# A nanobody against a DnaK suppressor protein

## The starting design and its seat on the target

The starting design was a 116-residue nanobody that sat against a largely helical surface of the DnaK suppressor protein from Planctomycetota. All structures and binding changes described here were computed, and none was measured.

Target sequence: MKNESLKKEELEQFRKELLALRERLSGNVRYLTQAALNQNEEGLAGRAGSSIHPAELGSDNYEQEFTLSLVENEKEVLERVDAALKAIEEGTYGKCEMCGQRIPKIRLKAIPYATTCVKCAEESERQASRSE

Starting nanobody: QLQLVESGGGLVQAGGSMRLSCAASGSIINYIMGWHRQAPGKQRELVAAIVDDNPVYDDSVKGRFTISRDNTKNTVYLQMNSLKVEDTAVYYCARSPRYSFGATYWGQGTQVTVSS

A model of the two together, with the target as the first chain:
């Protein structure tokens, strides 16, 4: 059956993938944070000997804000990765938080930090869209 | 707004092959691209996804289906070989964020019918 409990070997493989993703995301966050700070410094310092025009400062702030929003998004994924690792330790990994059904293995292979099945994830996205 | 348009479905004899295409109106780079299917009376299920150019497959299609993508055309493909009657379904393309929580975008679907 496709939705059987994950075997010990499968859990260890997912744990390895989550740890690797955690390391990549941590590096991405550090890199993007530094890139945002460098873009702001280069925007000001790279115009040595000239006044900063409002349009140029606004453009630099826009790039920094965009880059920092990417950092925030990756930090949230990192939090979910940490939660998934804790779920493996607690024996709850692979259960949908909304409906309690087991999350199909292929979905966990694609998104090891997934906390909901596809149906429940889609329902959450639909609810968020209706707020407009 | 992103649009995903599936094509390539139709009627095929069991044991045959078929190739589905999914054209995106925007970039597919840094996203999880996947093919889902929904058979009559069943829930939609993910059958193949491509993550950092690494495919993953459901056990029911592994060895028979191949997912691939062409980033310059913003297109994802599903090559389906050795088709079975059980593969009959509406096939949907999906684009999901990989490193962030955002909306999953779905195509309208393309019917695949495998006759015995």
């Amino acid at each position: 059956m496709k939705n059987e409990s994950l075997k010990k070997e499968e859990l260890e493989q997912f744990r390895k993938e989550l740890l690797a993703l955690r390391e990549r995301l941590s590096g991405n966050v550090r890199y993007l944070t530094q890139a945002a700070l460098n873009q702001n410094e280069e925007g000001l310092a790279g115009r040595a000997g000239s006044s900063i025009h409002p349009a140029e400062l606004g453009s630099d702030n826009y790039e920094q804000e965009f880059t920092l929003s990417l950092v925030e998004n990756e930090k949230e994924v990192l939090e979910r990765v940490d939660a998934a690792l804790k779920a493996i330790e607690e024996g709850t990994y692979g259960k949908c938080e909304m409906c309690g059904q087991r999350i199909p293995k292929i979905r966990l292979k694609a998104i090891p930090y997934a906390t909901t099945c596809v149906k429940c994830a889609e329902e959450s996205e639909r609810q968020a869209s209706r707020s407009e | 707004q992103l649009q995903l348009v599936e094509s390539g479905g139709g009627l095929v004899q069991a044991g045959g092959s078929m190739r589905l295409s999914c054209a995106a109106s925007g970039s597919i780079i840094n996203y999880i691209m996947g093919w889902h299917r929904q058979a009559p009376g069943k829930q939609r299920e993910l059958v193949a996804a491509i993550v950092d150019d690494n495919p993953v497959y459901d056990d029911s299609v592994k060895g028979r289906f191949t997912i691939s993508r062409d980033n310059t055309k913003n297109t994802v493909y599903l090559q389906m070989n050795s088709l079975k009657v059980e593969d009959t379904a509406v096939y949907y393309c999906a684009r999901s964020p990989r490193y962030s929580f955002g909306a999953t975008y779905w195509g309208q679907g393309t019917q695949v019918t495998v006759s015995s």

Numbering runs sequentially along each chain and follows no antibody scheme. The binder's Ile32 in CDR1, Leu46 in the framework, and Val51 and Val56 in CDR2 covered a patch formed by target Ile106, Lys109, Ala110 and Ile111. Framework His36 and Trp106 rested against target Val118. In CDR3, Arg98 made a backbone hydrogen bond to target Tyr113, and Phe101 lay against target Glu76 and Arg80. Salt bridges joined binder Arg44, Asp52 and Asp58 to target Glu122, Arg24 and Lys2, respectively.

Each design was made by mutating the best binder so far, called the reference, and was compared with it.

## CDR2

Design 1 carried Tyr57Leu, replacing a CDR2 tyrosine that only grazed target Ile106 and Lys109. In the prediction, the mutation rendered the binder no more or less sticky toward the target. Leucine kept a faint contact with Ile106, which suggested that the aromatic ring and its hydroxyl had contributed little. The starting design remained the reference.

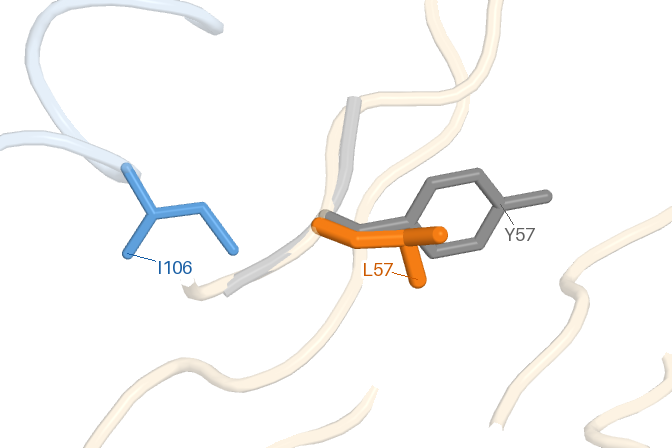
Tyr57Leu beside target Ile106, with the old side chain in gray, the new one in orange and the target's residues in blue. Dashes in these pictures mark polar contacts in a single prediction; the description keeps to bonds found in a majority of the models.

Design 2 introduced Asp52Gly, removing the carboxylate that paired with target Arg24. The mutant's predicted classification was affinity-neutral. Glycine made no lasting contact with the target, so the salt bridge appeared dispensable, perhaps because ion pairs near solvent often gain little over interacting with water. The mutation was not kept.

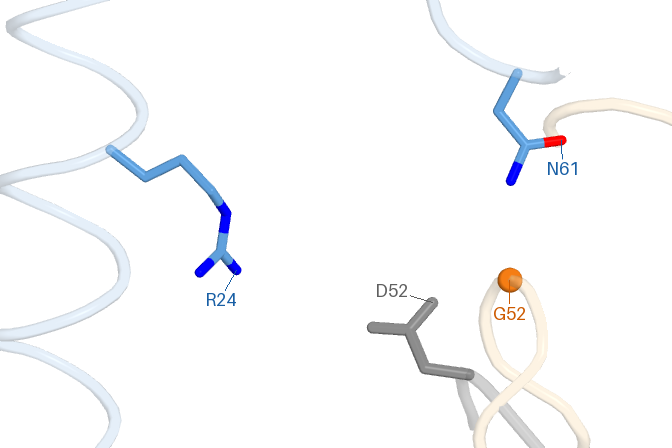
Asp52Gly, shown with target Arg24 and Asn61.

## CDR3 and the neighboring CDR2 patch

Design 3 combined Tyr99Lys and Ser100Leu in CDR3. Tyr99 had lightly brushed target Arg24, Leu25, Asn73, Glu74, Val77 and Tyr113, while Ser100 just reached Asn73. With both mutations in place, the binder was predicted to hold the target more loosely, and the pair was dropped. The variant could not be placed reliably on the target, so its contacts offered no explanation, and neither mutation could be blamed alone.

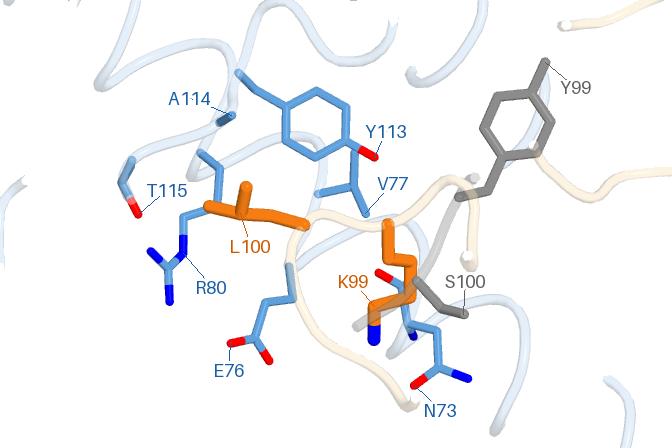
Tyr99Lys and Ser100Leu laid onto the earlier design's pose, among target residues including Asn73, Val77, Arg80 and Tyr113.

Design 4 made Val56Tyr in CDR2, where valine rested against target Lys109 and Ala110. The modelled variant looked like a worse binder than the reference and was set aside. Its position on the target was uncertain. One possibility was that a large, rigid ring could not fit where the compact valine had sat.

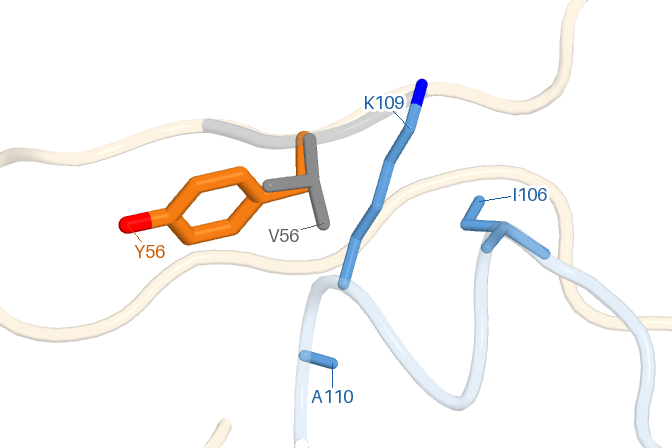
Val56Tyr laid onto the earlier design's pose, next to target Ile106, Lys109 and Ala110.

Design 5 paired Tyr99Phe with Phe101Pro, taking the hydroxyl from the loosely engaged tyrosine and removing the ring that lay against target Glu76 and Arg80. The upshot was that it was predicted to bind worse, and the reference stood. No dependable binding arrangement emerged. Proline may have bent the loop or given up useful surface, but its effect could not be separated from that of the missing hydroxyl.

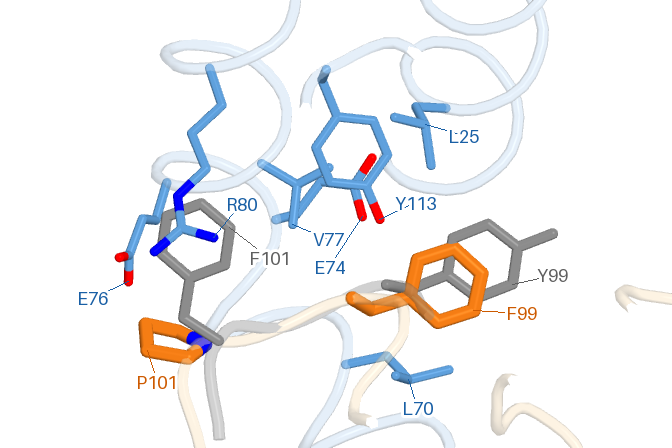
Tyr99Phe and Phe101Pro with target residues including Leu25, Glu74, Glu76, Val77 and Arg80.

Design 6 carried Tyr99Gln alone, putting a flexible amide in place of the ring that skimmed target Leu25, Val77, Tyr113 and their neighbors. Once the mutation was made, the computed interaction was undermined, and glutamine was not retained. The new contacts could not be assigned with confidence. Tyrosine seemed to matter more than its light contacts implied, possibly by covering a partly hydrophobic surface or by supporting the shape of the loop.

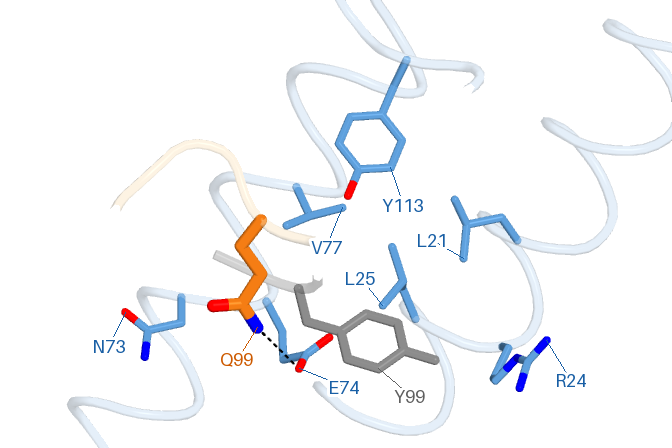
Tyr99Gln among target Leu21, Arg24, Leu25, Asn73, Glu74, Val77 and Tyr113.

Design 7 made Phe101Leu, exchanging the ring against target Glu76 and Arg80 for a smaller, branched hydrocarbon. In the model, this rendered the binder stickier toward the target. Leucine kept those contacts and also reached target Val77, probably because it fitted the helix surface better than a flat ring did. Elsewhere, binder Ile32 settled against target Ala110 and binder Tyr99 against target Arg24, while the salt bridge from binder Asp58 to target Lys2 was lost. This design became the reference.

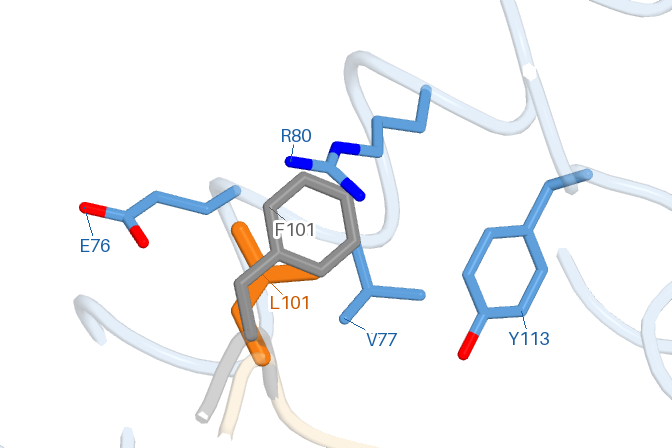
Phe101Leu with target Glu76, Val77, Arg80 and Tyr113.

Design 8 changed the same position with Leu101His, replacing the leucine that lay across target Glu76, Val77 and Arg80. The prediction classed this mutant as strongly affinity-reducing, so leucine stayed. The variant had no trustworthy placement on the target. Although glutamate and arginine end in charges, their stems are hydrocarbon, and together with Val77 they may have formed a surface poorly suited to a polar imidazole.

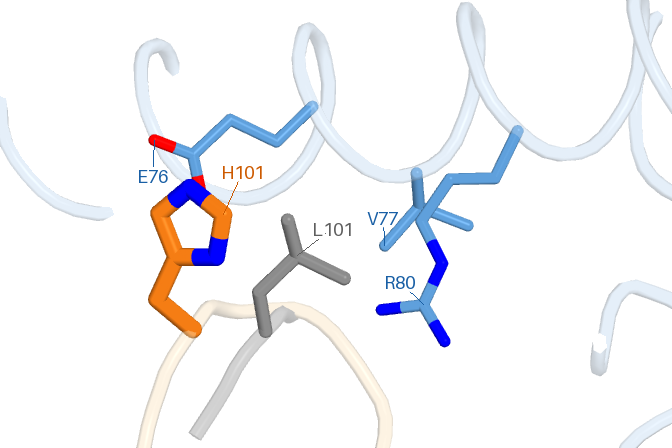
Leu101His beside target Glu76, Val77 and Arg80.

Design 9 carried Val56Leu in CDR2, where the reference's valine leaned on target Lys109. With leucine in place, the binder was expected to bind the target about as before. The longer side chain reached target Ile106 and Ala110 as well as Lys109, but the wider contact brought no evident benefit. Alongside the earlier tyrosine result, this suggested room for a modestly larger aliphatic group, though perhaps not for a bulky ring. Valine was retained.

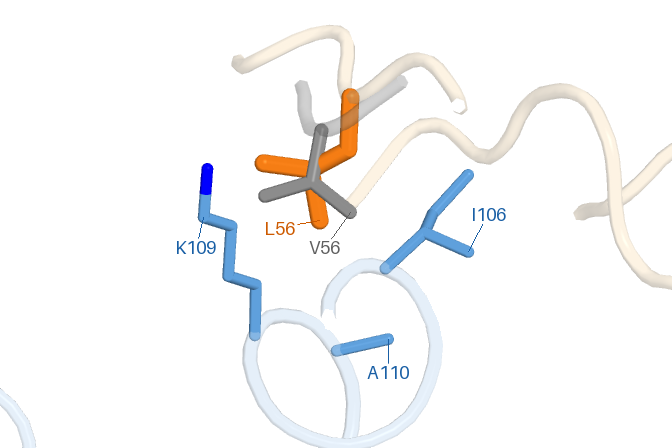
Val56Leu with target Ile106, Lys109 and Ala110.

## CDR3 beside target Tyr113

Design 10 introduced Tyr99His. In the reference, this tyrosine lay against target Leu21, Arg24 and Leu25 and formed a hydrogen bond with Arg24. The computed variant looked like a far worse binder than the reference and was discarded. Its binding geometry was unresolved. Histidine, like glutamine before it, was probably too small and polar to stand in for tyrosine next to the target's leucines.

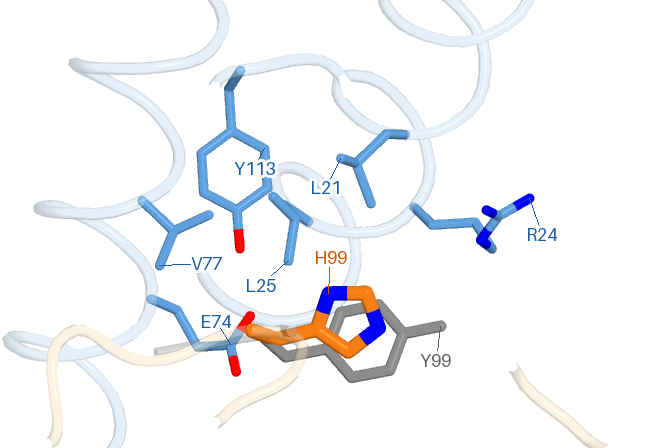
Tyr99His among target Leu21, Arg24, Leu25, Glu74, Val77 and Tyr113.

Design 11 made Arg98Ile, at a residue linked to target Tyr113 by a backbone hydrogen bond. The result was a prediction of much worse binding, and the reference was unchanged. The complex was too uncertain for new contacts to be read. A backbone bond needs no particular side chain in principle, but isoleucine branches close to the main chain and may have disturbed the conformation that presented it.

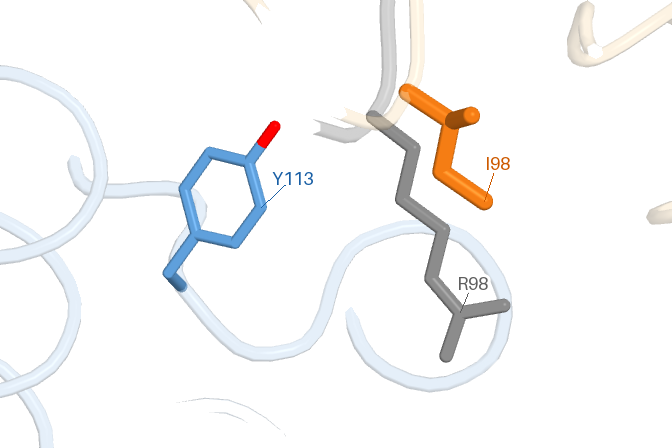
Arg98Ile next to target Tyr113.

Design 12 combined Arg98Tyr and Ala103Pro. Arg98 supplied the backbone bond to target Tyr113, and Ala103 made only glancing contact with target Glu125. Once both mutations were made, the predicted interaction was strengthened. Tyr98 kept the backbone bond, lay against target Glu74 and Val77, and formed a hydrogen bond with Glu74. Pro103 lightly touched target Val118 and Glu122.

The binder also shifted on the target. Its Tyr99 gave up both packing and hydrogen bonding with target Arg24, and gained contact with Asn73 and a backbone hydrogen bond to Arg80. Binder Leu101 gained a backbone hydrogen bond to target Arg107, while binder Ile32 left target Ala110. Tyrosine may have suited the mixed polar and hydrophobic surface, and proline may have stiffened the loop, but neither mutation was tested alone. Both were carried into the new reference.

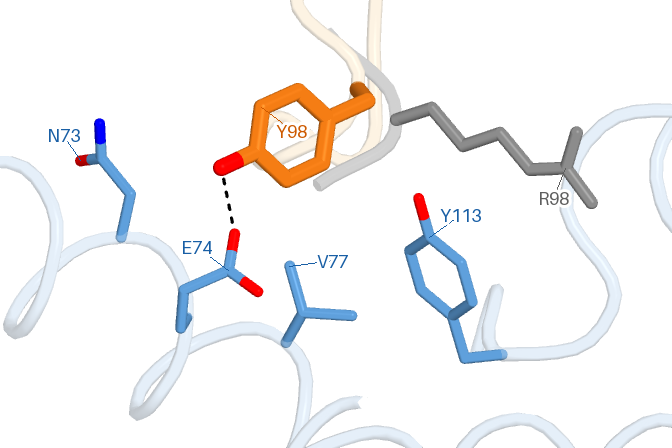
Arg98Tyr with target Asn73, Glu74, Val77 and Tyr113.

## The target helices around Ile106 and Glu122

Design 13 carried Gly102Trp, at a CDR3 glycine just within reach of target Arg107, Ala121 and Glu125. In the prediction, the mutation rendered the binder less sticky toward the target, and it was not kept. Tryptophan spread across target Val118, Ala121, Glu122 and Glu125, so the contacts alone did not explain the loss. Its bulk may have kept the rest of the loop from seating well.

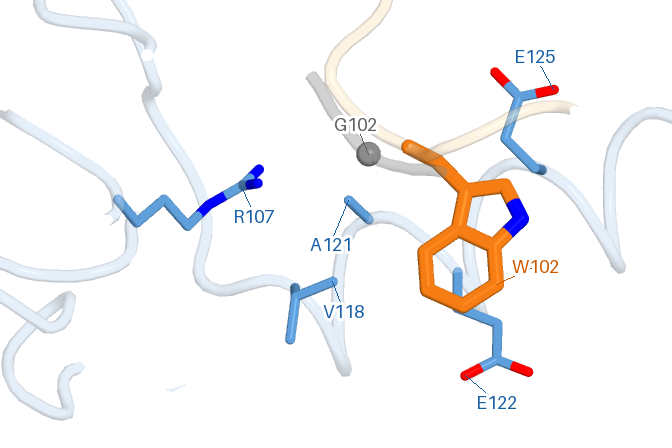
Gly102Trp with target Arg107, Val118, Ala121, Glu122 and Glu125.

Design 14 made Asp58Trp in CDR2, where aspartate by then rested against target Ile106. The mutant's computed classification was strongly affinity-reducing, and aspartate stayed. No reliable orientation on the target was found. Although a hydrophobic residue might have seemed a natural partner for isoleucine, the indole was possibly too large for the site, or the aspartate may have helped to hold the local backbone in shape.

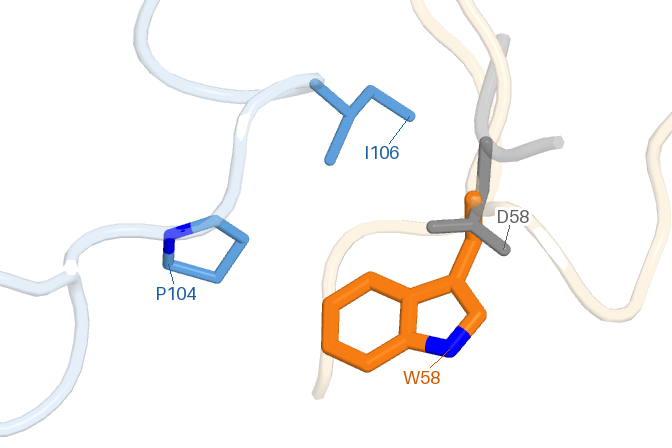
Asp58Trp near target Pro104 and Ile106.

Design 15 introduced Gly102Ala, adding a methyl group to the glycine that skirted target Arg107, Ala121 and Glu125. With alanine in place, the binder was predicted to hold the target more tightly. The new residue nestled against target Ala121 and Glu122. A methyl group plausibly filled a small gap that tryptophan had overfilled, and it may also have limited the loop's flexibility. This design became the reference.

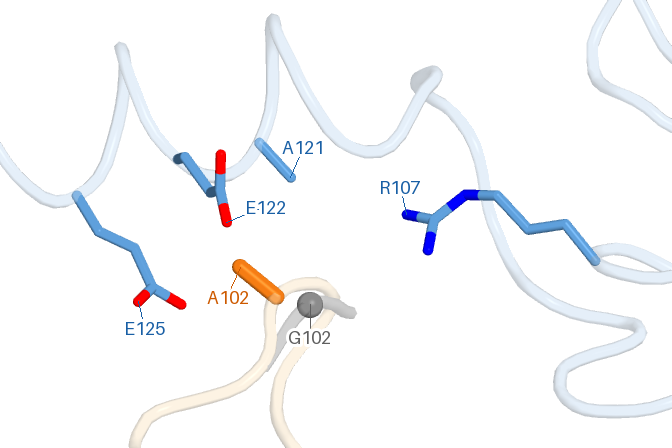
Gly102Ala with target Arg107, Ala121, Glu122 and Glu125.

## The middle of CDR3, and CDR1

Design 16 made Ser100Val, replacing a serine in slight contact with target Ile111 and Glu125. The modelled variant looked like a much worse binder than the reference and was dropped. Valine pressed against Glu125, and the hydrogen bond between binder Trp106 and target Glu122 disappeared. A branched, nonpolar group beside the glutamate may have been a poor match and nudged the binder out of register with this helix.

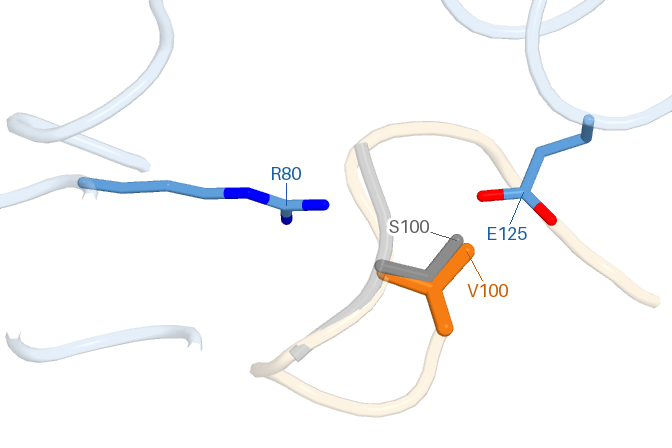
Ser100Val with target Arg80 and Glu125.

Design 17 carried Leu101Phe, restoring the starting residue. Leucine now sat against target Arg80, Tyr113 and Ala114 and made its backbone hydrogen bond to Arg107. In short, the variant was predicted to bind far worse, and leucine was retained. Phenylalanine kept the backbone bond and the contacts with Arg80 and Tyr113, but touched Glu76 in place of Ala114. Leucine had thus been favored both before and after the binder shifted, suggesting that shape mattered here as well as hydrophobicity.

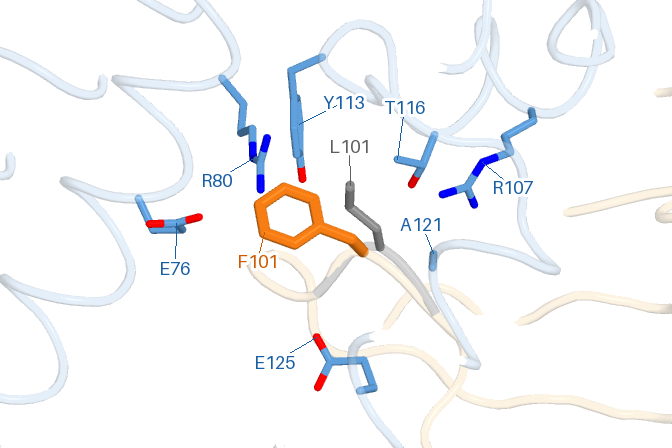
Leu101Phe among target residues including Glu76, Arg80, Arg107 and Tyr113.

Design 18 introduced Asn30Gly in CDR1, at an asparagine with no persistent target contact. Once the mutation was made, the computed interaction was preserved much as in the reference. Glycine did not engage the target either, consistent with a position outside the working interface. The mutation was not carried forward.

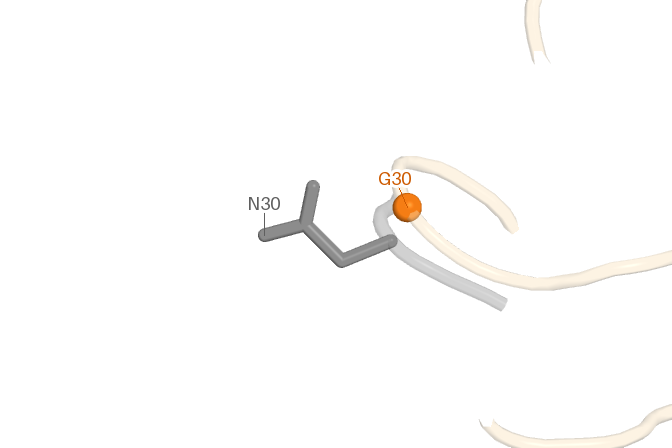
Asn30Gly, with no target residue close enough to be drawn.

## The whole interface

The best design overall was design 15, which carried Arg98Tyr, Phe101Leu, Gly102Ala and Ala103Pro, all in CDR3. It was predicted to bind far better than the starting nanobody, and its interface was modelled with confidence.

Final nanobody: QLQLVESGGGLVQAGGSMRLSCAASGSIINYIMGWHRQAPGKQRELVAAIVDDNPVYDDSVKGRFTISRDNTKNTVYLQMNSLKVEDTAVYYCARSPYYSLAPTYWGQGTQVTVSS

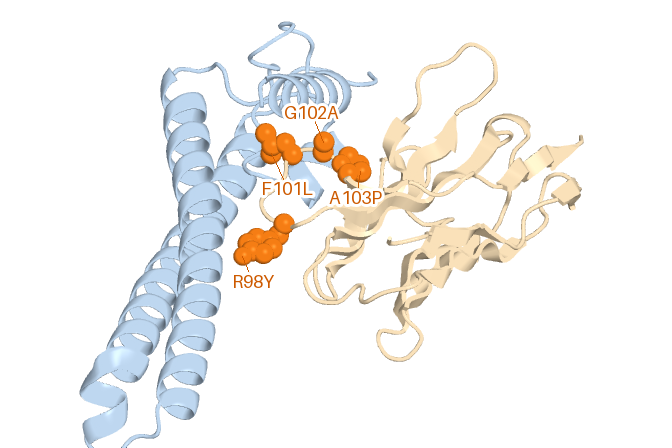
The whole final complex, with the target in pale blue, the binder in pale orange and the side chains that differ from the start as orange spheres.

## What this target wants from a binder

The predictions favored a largely aliphatic cover over target Ile106, Lys109, Ala110 and Ile111, supplied by binder Ile32, Leu46, Val51 and Val56, with Asp58 also against Ile106. Polar contacts accompanied it: binder Tyr57 made a backbone hydrogen bond to target Lys109, binder Asp59 paired with target Lys105 and Lys109, and binder Trp106 formed a hydrogen bond with target Glu122. Several of these positions were never varied, so their importance was inferred from the structure alone. Leucine was tolerated at binder position 56 or 57, and glycine at 30 or 52.

The predicted gains came from a close fit of CDR3. The models favored leucine at binder position 101, against target Arg80, Tyr113 and Ala114, and a small alanine at 102, against target Ala121 and Glu122. They also favored tyrosine at 98, reaching target Glu74 and Val77, in combination with proline at 103. Tyrosine at 99 and the small, polar serine at 100 were best left in place, although position 99 was varied only before the binder shifted.

The predictions argued against large aromatic residues at binder positions 56, 58 and 102, isoleucine at 98, smaller polar residues at 99, valine at 100, and histidine or phenylalanine at 101. Touching more of the target was not enough by itself, and the favored side chains appeared to be those whose size and shape matched the space available.